Nanobody design against putative major epididymal secretory protein he1

The target is putative major epididymal secretory protein he1 from Phlebotominae.

Target sequence: MLRYLILAAFIPAILATEGVTTCAAGHDSPIQVTVEGCPVAPCDITLGGEAIMRVVFQAYQDIPSFSPRTIAFLLGIPVPYTLPPEIVNHACDHLEDGECPIPYGTVVTYVFRLPVGPNYPPTNNLQIELSLMDPSNNVINCVRVPINAVP

Starting nanobody, numbered sequentially along the chain: QVQLVESGGGLVQAGGSLRLSCAASGSIFEILGMGWYRQAPGKERELVAAIFSSGSIRYADSVKGRFTISRDNAKNTVYLQMNSLKPEDTAVYYCNFKVRLSERDRGPIYRYWGKGTPVTVSS

The two are predicted to dock like this:
């Protein structure tokens, strides 16, 4: 009866952000999501800045490449938001300990940048839905993160 | 901000060996990975080998057993020892580094590419 000790001591020191949720469509969730500087959602993000999210996931098939898709919700209502093309088109360059193609069974960490434009009004209760998409537009995994856009 | 300089390419006969090297200069906080890609004329750039900060190494199937990636962290340098070269290995070889540029916790990753070093393997 000695399950509460050793293996936990070897887990990486990076802690998941509390308060992230699943996407409504029943898609797979990442293994872990960590928002820089945000131990507990909602995460405050300064207007004109960006959030940095580490997304740990396992490949359930060979993944030749992938791209992020982001949908922003304000009080449950989708609002316009577009990721810059340089973020969408170069996701494979932002794997911490991996390279595309990602082999089946491999666990990788994607470091996702979420820019928040200076022209957004200060807003509480945003939900950011991040989907990782394969080249055929299938969802690899999906997560929702509560955020506040703050001045 | 970061510059990569490759060396060691050239013309070699089949069965021969080459050693590529690539050194990074500039302001780097952390090197997460180093690697080599190659691109033959009319083909897409493909991964050849990568070595990550963890020490994990990835090789393309086509080069396993013939190529060896290594690094010298003190010199911010990655090497590719290419043995038993075949005409199919003819390509421009590009080194690349994945880095963080600042001390920010879990900050952005940047990938830098070398200009490429041609390797020609004659039959």
């Amino acid at each position: 009866m000695l399950r509460y000790l050793i293996l936990a001591a070897f887990i990486p020191a990076i802690l998941a952000t509390e308060g992230v949720t699943t996407c409504a469509a029943g898609h797979d969730s990442p293994i872990q999501v960590t928002v820089e500087g945000c131990p507990v959602a909602p995460c405050d993000i300064t207007l004109g800045g960006e959030a940095i999210m580490r997304v740990v996931f396992q490949a359930y098939q060979d993944i030749p490449s992938f791209s992020p898709r982001t949908i922003a919700f304000l009080l449950g209502i989708p609002v316009p938001y577009t990721l810059p093309p340089e973020i969408v088109n170069h996701a494979c360059d932002h794997l911490e300990d991996g390279e595309c193609p990602i082999p089946y069974g491999t666990v990788v960490t994607y470091v996702f940048r979420l820019p928040v434009g200076p022209n957004y009004p200060p807003t509480n209760n945003l939900q950011i839905e991040l989907s990782l998409m394969d080249p055929s537009n299938n969802v690899i995994n999906c997560v929702r993160v509560p955020i506040n856009a703050v001045p | 901000q970061v510059q990569l300089v490759e060396s060691g390419g050239g013309l070699v006969q089949a069965g021969g060996s080459l050693r590529l090297s690539c050194a990074a200069s500039g302001s780097i906080f952390e090197i997460l990975g180093m690697g080599w890609y190659r691109q033959a004329p009319g083909k897409e750039r493909e991964l050849v080998a990568a070595i990550f900060s963890s020490g994990s190494i990835r090789y393309a199937d086509s080069v396993k057993g013939r190529f060896t990636i290594s690094r010298d962290n003190a010199k911010n340098t990655v090497y590719l020892q290419m043995n038993s070269l075949k005409p199919e290995d003819t390509a421009v070889y590009y080194c690349n580094f994945k880095v963080r540029l600042s001390e920010r916790d879990r900050g952005p990753i940047y990938r830098y590419w070398g200009k490429g070093t041609p390797v020609t393997v004659s039959s």

All structures and outcomes here are computed predictions, with nothing measured in a lab.

1. Mutating the binder's arginine 106 to lysine and arginine 111 to leucine, both in CDR3, gives a candidate predicted to bind far worse than the start. Originally, Arg106 rests against target Ile14 and Arg54, while Arg111 forms salt bridges with target Asp93 and Glu99. Leucine cannot pair with those acids, which may be why no reliable binding arrangement emerges.

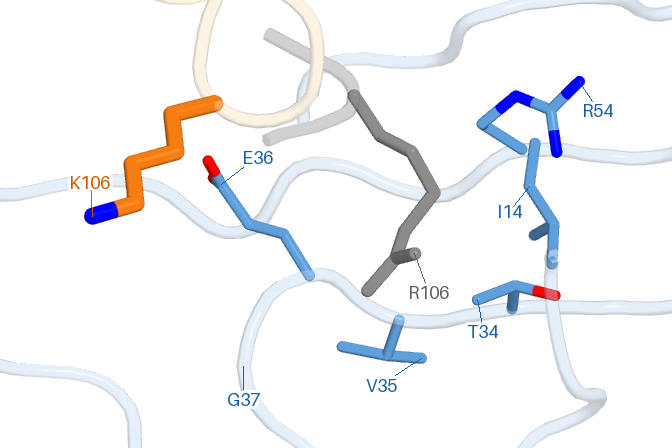
Arginine 106 to lysine, overlaid on the earlier pose near target Ile14, Glu36 and Arg54, with the old side chain gray, the new one orange and target residues blue. Only one of the repeated predictions is pictured each time, with dashes for its possible hydrogen bonds; a bond that most other predictions lack is treated as absent in the text.

2. With leucine 32 to methionine in CDR1 and lysine 98 to histidine in CDR3, the nanobody is predicted to bind far worse than the start. Its Leu32 only grazes target Glu96, but its Lys98 pairs with target Glu99 and hydrogen-bonds to the backbone of Leu95 and Gly98. The candidate cannot be placed confidently, plausibly because histidine is shorter and mostly uncharged.

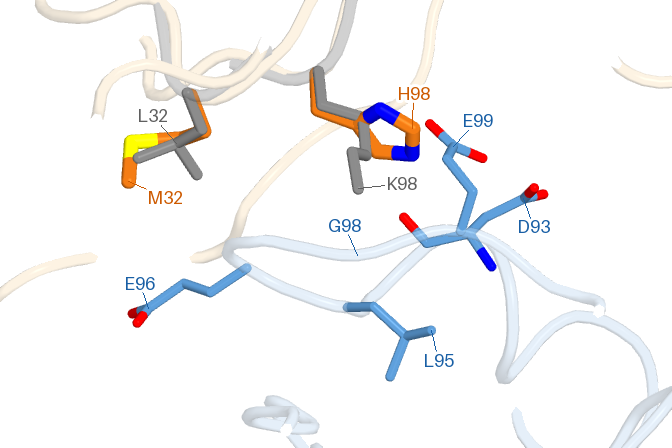
Lysine 98 to histidine and leucine 32 to methionine, overlaid on the earlier pose near target Leu95, Glu96, Gly98 and Glu99.

3. Arginine 58 to isoleucine in CDR2, together with arginine 111 to lysine, is predicted to bind much worse than the start. Isoleucine cannot reproduce binder Arg58's hydrogen bonds to the target backbone at Glu99 and Pro101. Lysine keeps the charge at 111 but may span two acids less easily. With the pose uncertain, either change could be responsible.

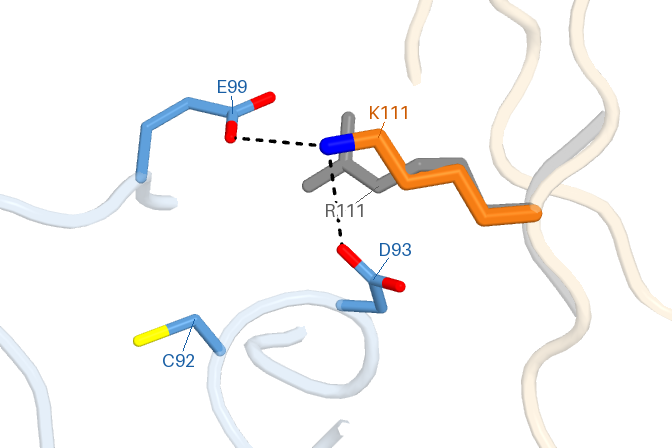
Arginine 111 to lysine beside target Cys92, Asp93 and Glu99.

4. This candidate carries arginine 100 to glutamine and arginine 111 to serine, both in CDR3, and is predicted to bind far worse than the start. Binder Arg100 has mixed surroundings, pairing with target Glu96 while lying near the positive Arg54. No dependable pose appears, perhaps because the mutations remove two positive charges facing an acidic surface.

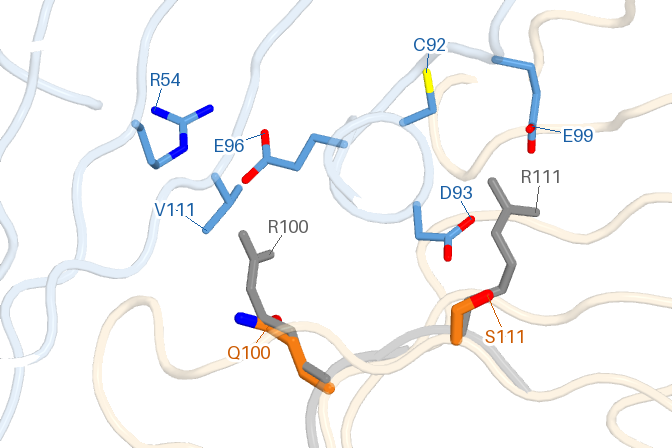
Arginine 100 to glutamine and arginine 111 to serine, overlaid on the earlier pose near target Arg54, Asp93, Glu96 and Glu99.

5. Predicted binding is worse than the start after leucine 32 to tyrosine and arginine 106 to asparagine. The larger Tyr32 lies against target Glu96, and Asn106 trades target Ile14 and Arg54 for Glu36. Two salt bridges disappear, from binder Arg100 to target Glu96 and from binder Arg104 to target Glu36, and their loss probably outweighs the new packing.

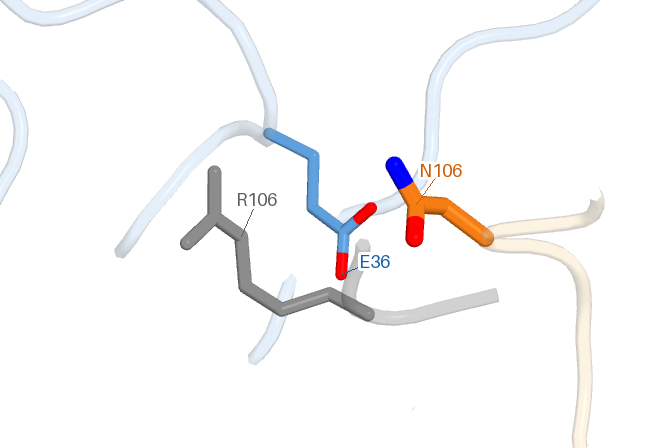
Arginine 106 to asparagine beside target Glu36, with the old binder overlaid on the new pose.

6. Changing phenylalanine 52 to histidine in CDR2 and arginine 111 to glutamine yields a nanobody predicted to bind far worse than the start. Binder Phe52 normally covers the target loop at Asp97, Gly98 and Glu99. A smaller, more polar ring may cover it poorly, and glutamine cannot form salt bridges, but the candidate's placement is too uncertain to check either explanation.

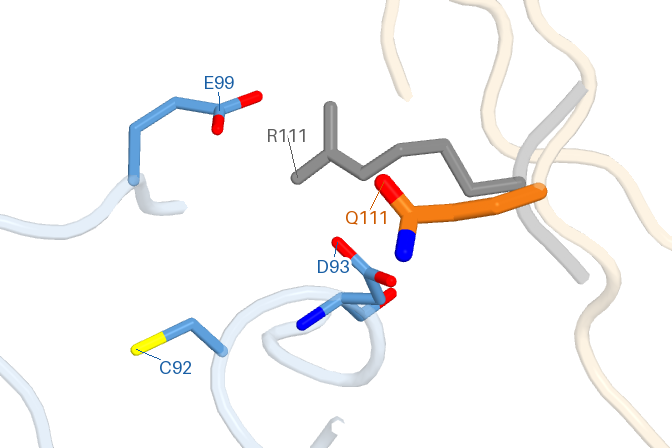
Arginine 111 to glutamine, overlaid on the earlier pose near target Asp93 and Glu99.

7. The candidate with lysine 98 to tyrosine and aspartate 105 to serine, both in CDR3, is predicted to bind much worse than the start. It has no convincing pose. Since binder Asp105 only brushes target Glu36, the likelier cause is a bulky neutral ring replacing the amine that engages target Glu99 and the nearby backbone.

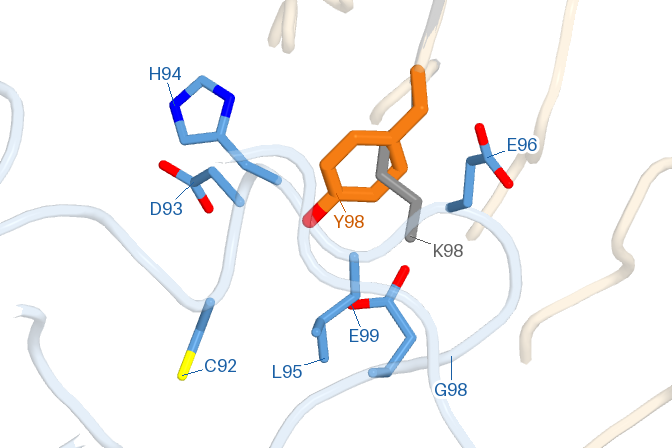
Lysine 98 to tyrosine, overlaid on the earlier pose near target Leu95, Gly98 and Glu99.

8. Arginine 100 to leucine plus arginine 111 to histidine is predicted to bind worse than the start. Leu100 hardly reaches target Arg54 and Glu96, while His111 touches target Asp93 and hydrogen-bonds to its backbone. Both arginines' salt bridges vanish, and framework Tyr37 and Leu47 lose target Glu99. New links may partly compensate: binder Arg106 pairs with target Glu96, and binder Arg58 and Gly107 hydrogen-bond to target Cys100 and Arg54, respectively.

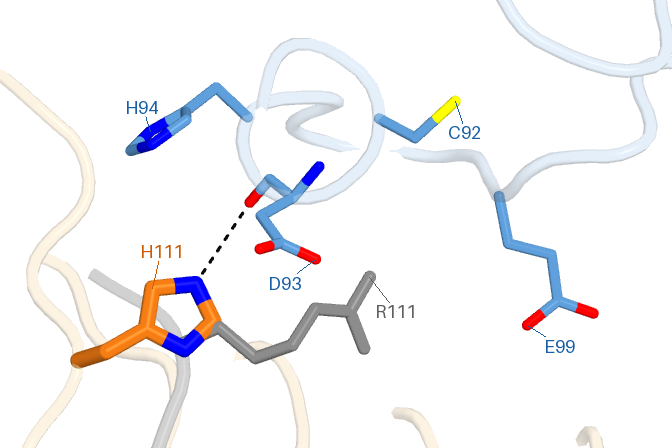
Arginine 111 to histidine beside target Asp93, His94 and Glu99.

9. With glycine 33 to serine in CDR1 and arginine 58 to glutamine, the candidate is predicted to bind better than the start. Ser33 just reaches target Glu99. Gln58 keeps the hydrogen bonds to the target backbone at Glu99 and Pro101, and now lies against Glu99 as well as Pro103, suggesting that a neutral donor suffices. The gain comes although binder Arg104 loses its salt bridge and binder Tyr37 and Arg106 lose some packing. Both mutations are carried forward in the best design so far.

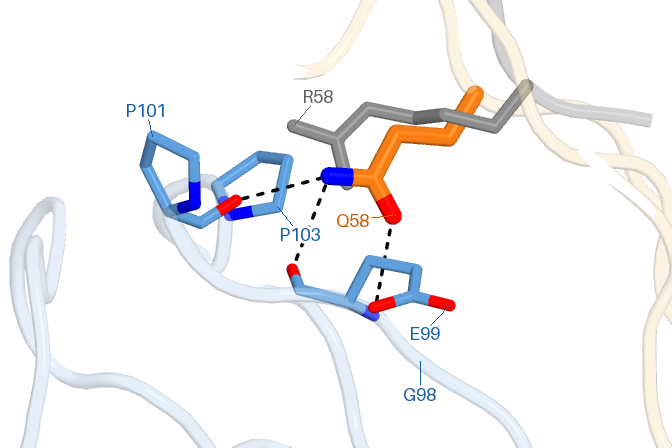
Arginine 58 to glutamine beside target Glu99, Pro101 and Pro103.

10. Adding phenylalanine 52 to tyrosine and, in CDR3, glycine 107 to serine makes predicted binding far worse than for the best design so far. Tyr52 keeps the ring contacts and gains a hydrogen bond to the backbone of target Glu99, but binder Gln58 loses its own, hinting at competition. Ser107 gives up glycine's light contacts with target Ile52, Val111 and Arg113. Binder Asp105 also approaches the like-charged target Glu36, which may offset a new hydrogen bond from binder Arg106 to target Glu50.

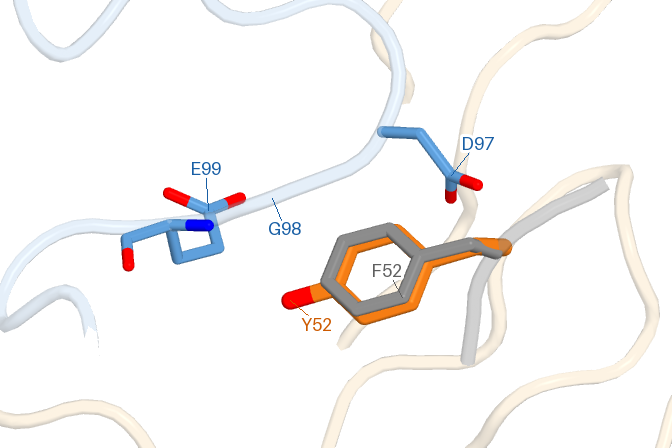
Phenylalanine 52 to tyrosine beside target Asp97, Gly98 and Glu99.

11. Arginine 106 to lysine with arginine 111 to serine is predicted to bind far worse than the best design so far. In that design, Arg106 only skims target Glu36 and Arg54, whereas Arg111 still bridges target Asp93 and Glu99. The short, neutral serine is therefore the likelier reason that no trustworthy pose is found.

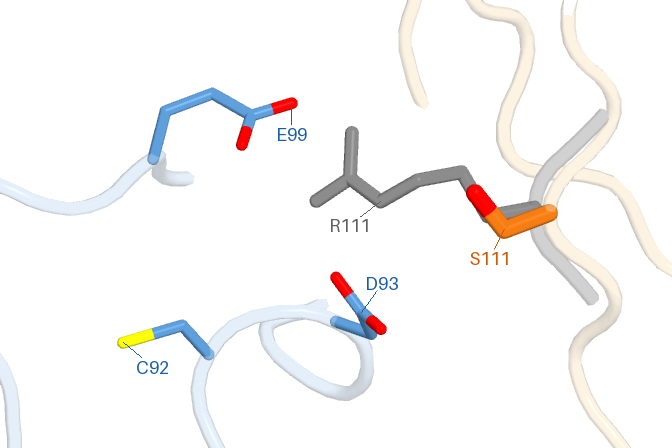
Arginine 111 to serine, overlaid on the earlier pose near target Asp93 and Glu99.

12. A candidate combining serine 33 to arginine and lysine 98 to arginine is predicted to bind much worse than the best design so far. Both original residues touch target Glu99, so two large side chains may crowd the spot where lysine fits. The pose is unresolved, and extra positive charge near this acidic loop is apparently not enough.

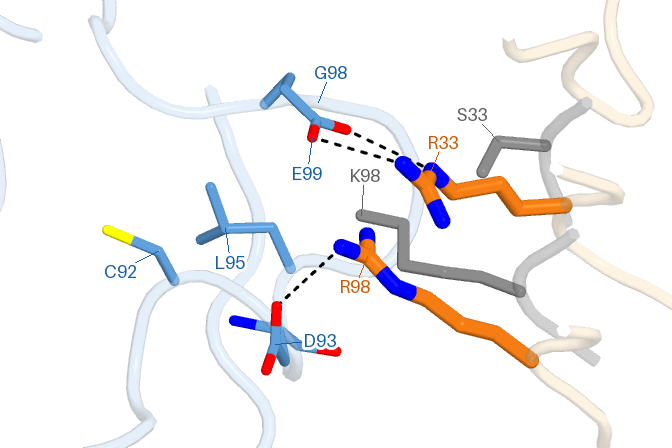
Serine 33 to arginine and lysine 98 to arginine near target Leu95, Gly98 and Glu99.

13. After serine 56 to arginine in CDR2 and proline 108 to leucine in CDR3, the nanobody is predicted to bind better than the best design so far. Ser56 makes no lasting contact, but the longer Arg56 hydrogen-bonds to the backbone of target Asp97. Leu108 sits against target Arg113, as proline does before the change. The added bond is a plausible cause, though replacing the rigid proline could also help. Both mutations are kept.

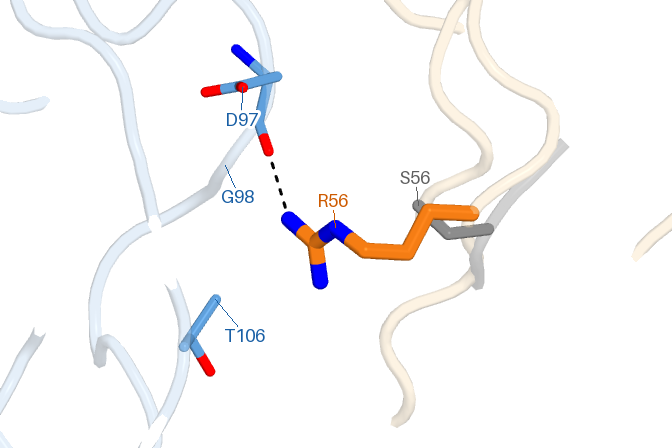
Serine 56 to arginine near target Asp97, Gly98 and Thr106.

14. Glycine 107 to isoleucine and leucine 108 to isoleucine give a candidate predicted to bind worse than the best design so far. Ile107 settles against target Ile52, but Ile108 loses target Arg113, and binder Leu32 no longer presses on target Glu96. Two adjacent side chains that branch close to the backbone may restrict the shape of CDR3.

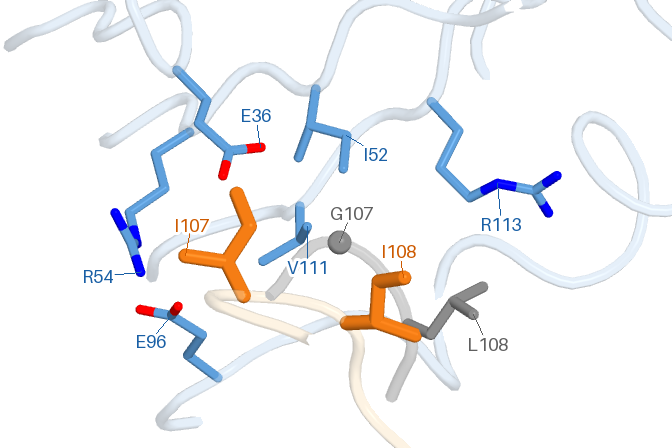
Glycine 107 to isoleucine and leucine 108 to isoleucine near target Ile52, Glu96 and Arg113.

15. For arginine 106 to asparagine with isoleucine 109 to histidine in CDR3, predicted binding is far worse than for the best design so far. Arg106, which by now pairs with target Glu36, gives way to a residue whose backbone hydrogen-bonds to target Arg54. His109 keeps target His94 and reaches Glu96 and the Asp93 backbone, but loses isoleucine's nonpolar contact with Val111. Binder Leu32 and Arg100 also lose their hold on target Glu96. The new bonds seem a poor exchange.

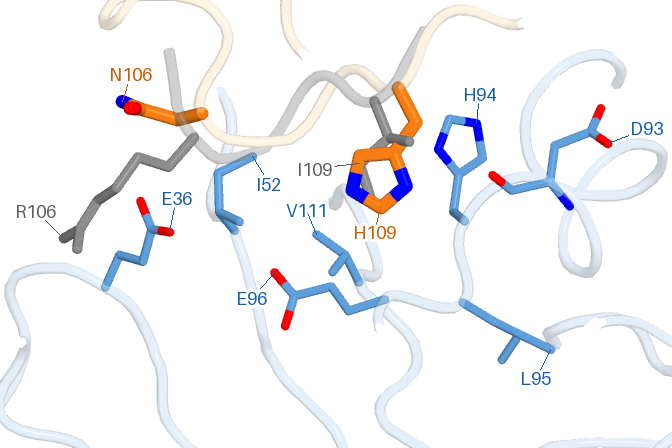
Arginine 106 to asparagine and isoleucine 109 to histidine near target Glu36, His94, Glu96 and Val111.

16. With phenylalanine 52 to lysine and glycine 107 to aspartate, the candidate is predicted to bind far worse than the best design so far. Lysine offers no flat face for target Asp97, Gly98 and Glu99, and aspartate brings charge where glycine grazes target Ile52, His94, Val111 and Arg113. Either could explain why the binder cannot be reliably positioned.

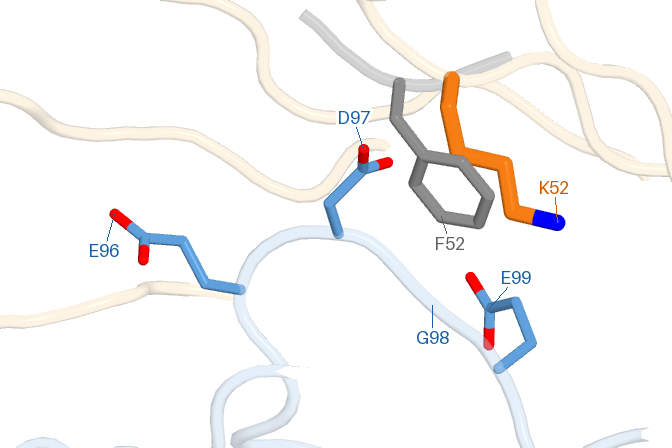
Phenylalanine 52 to lysine beside target Asp97, Gly98 and Glu99.

The best design overall is candidate 13, which carries glycine 33 to serine, serine 56 to arginine, arginine 58 to glutamine and proline 108 to leucine. It is predicted to bind far better than the start, with a confidently modelled interface.

Final sequence: QVQLVESGGGLVQAGGSLRLSCAASGSIFEILSMGWYRQAPGKERELVAAIFSSGRIQYADSVKGRFTISRDNAKNTVYLQMNSLKPEDTAVYYCNFKVRLSERDRGLIYRYWGKGTPVTVSS

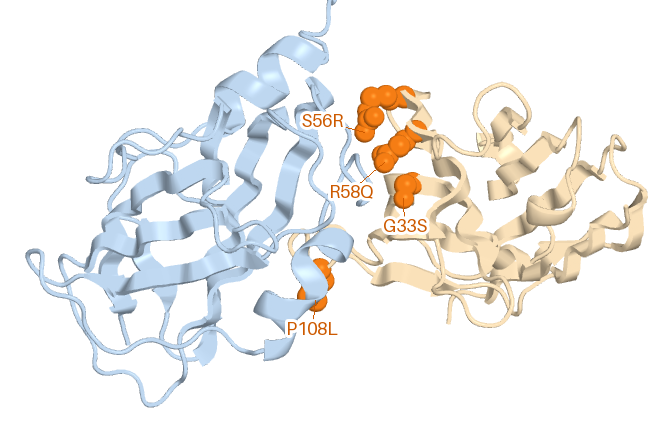
The final complex, with the target pale blue, the binder pale orange and side chains that differ from the start as orange spheres.

The predictions favor a binder that surrounds the target's acidic stretch from Asp93 to Glu99. Binder Lys98 and Arg111 appear central, both pairing with target Glu99, which framework Tyr37 and Leu47 also contact. Binder Arg100 and Arg106 add salt bridges to target Glu96 and Glu36. In CDR2, the favored combination is a nonpolar ring at 52 and hydrogen-bond donors that reach the target backbone, arginine at 56 and glutamine at 58. A small serine at 33, glycine at 107 and aliphatic side chains at 32, 108 and 109 complete the preferred surface.

The predictions argue against replacing binder Lys98 or Arg111, even with another positive residue, against altering Phe52 or enlarging Gly107, and against gaining a contact at the expense of existing salt bridges. Because every candidate changes two residues, these preferences are inferred from pairs, and no single mutation's effect is isolated.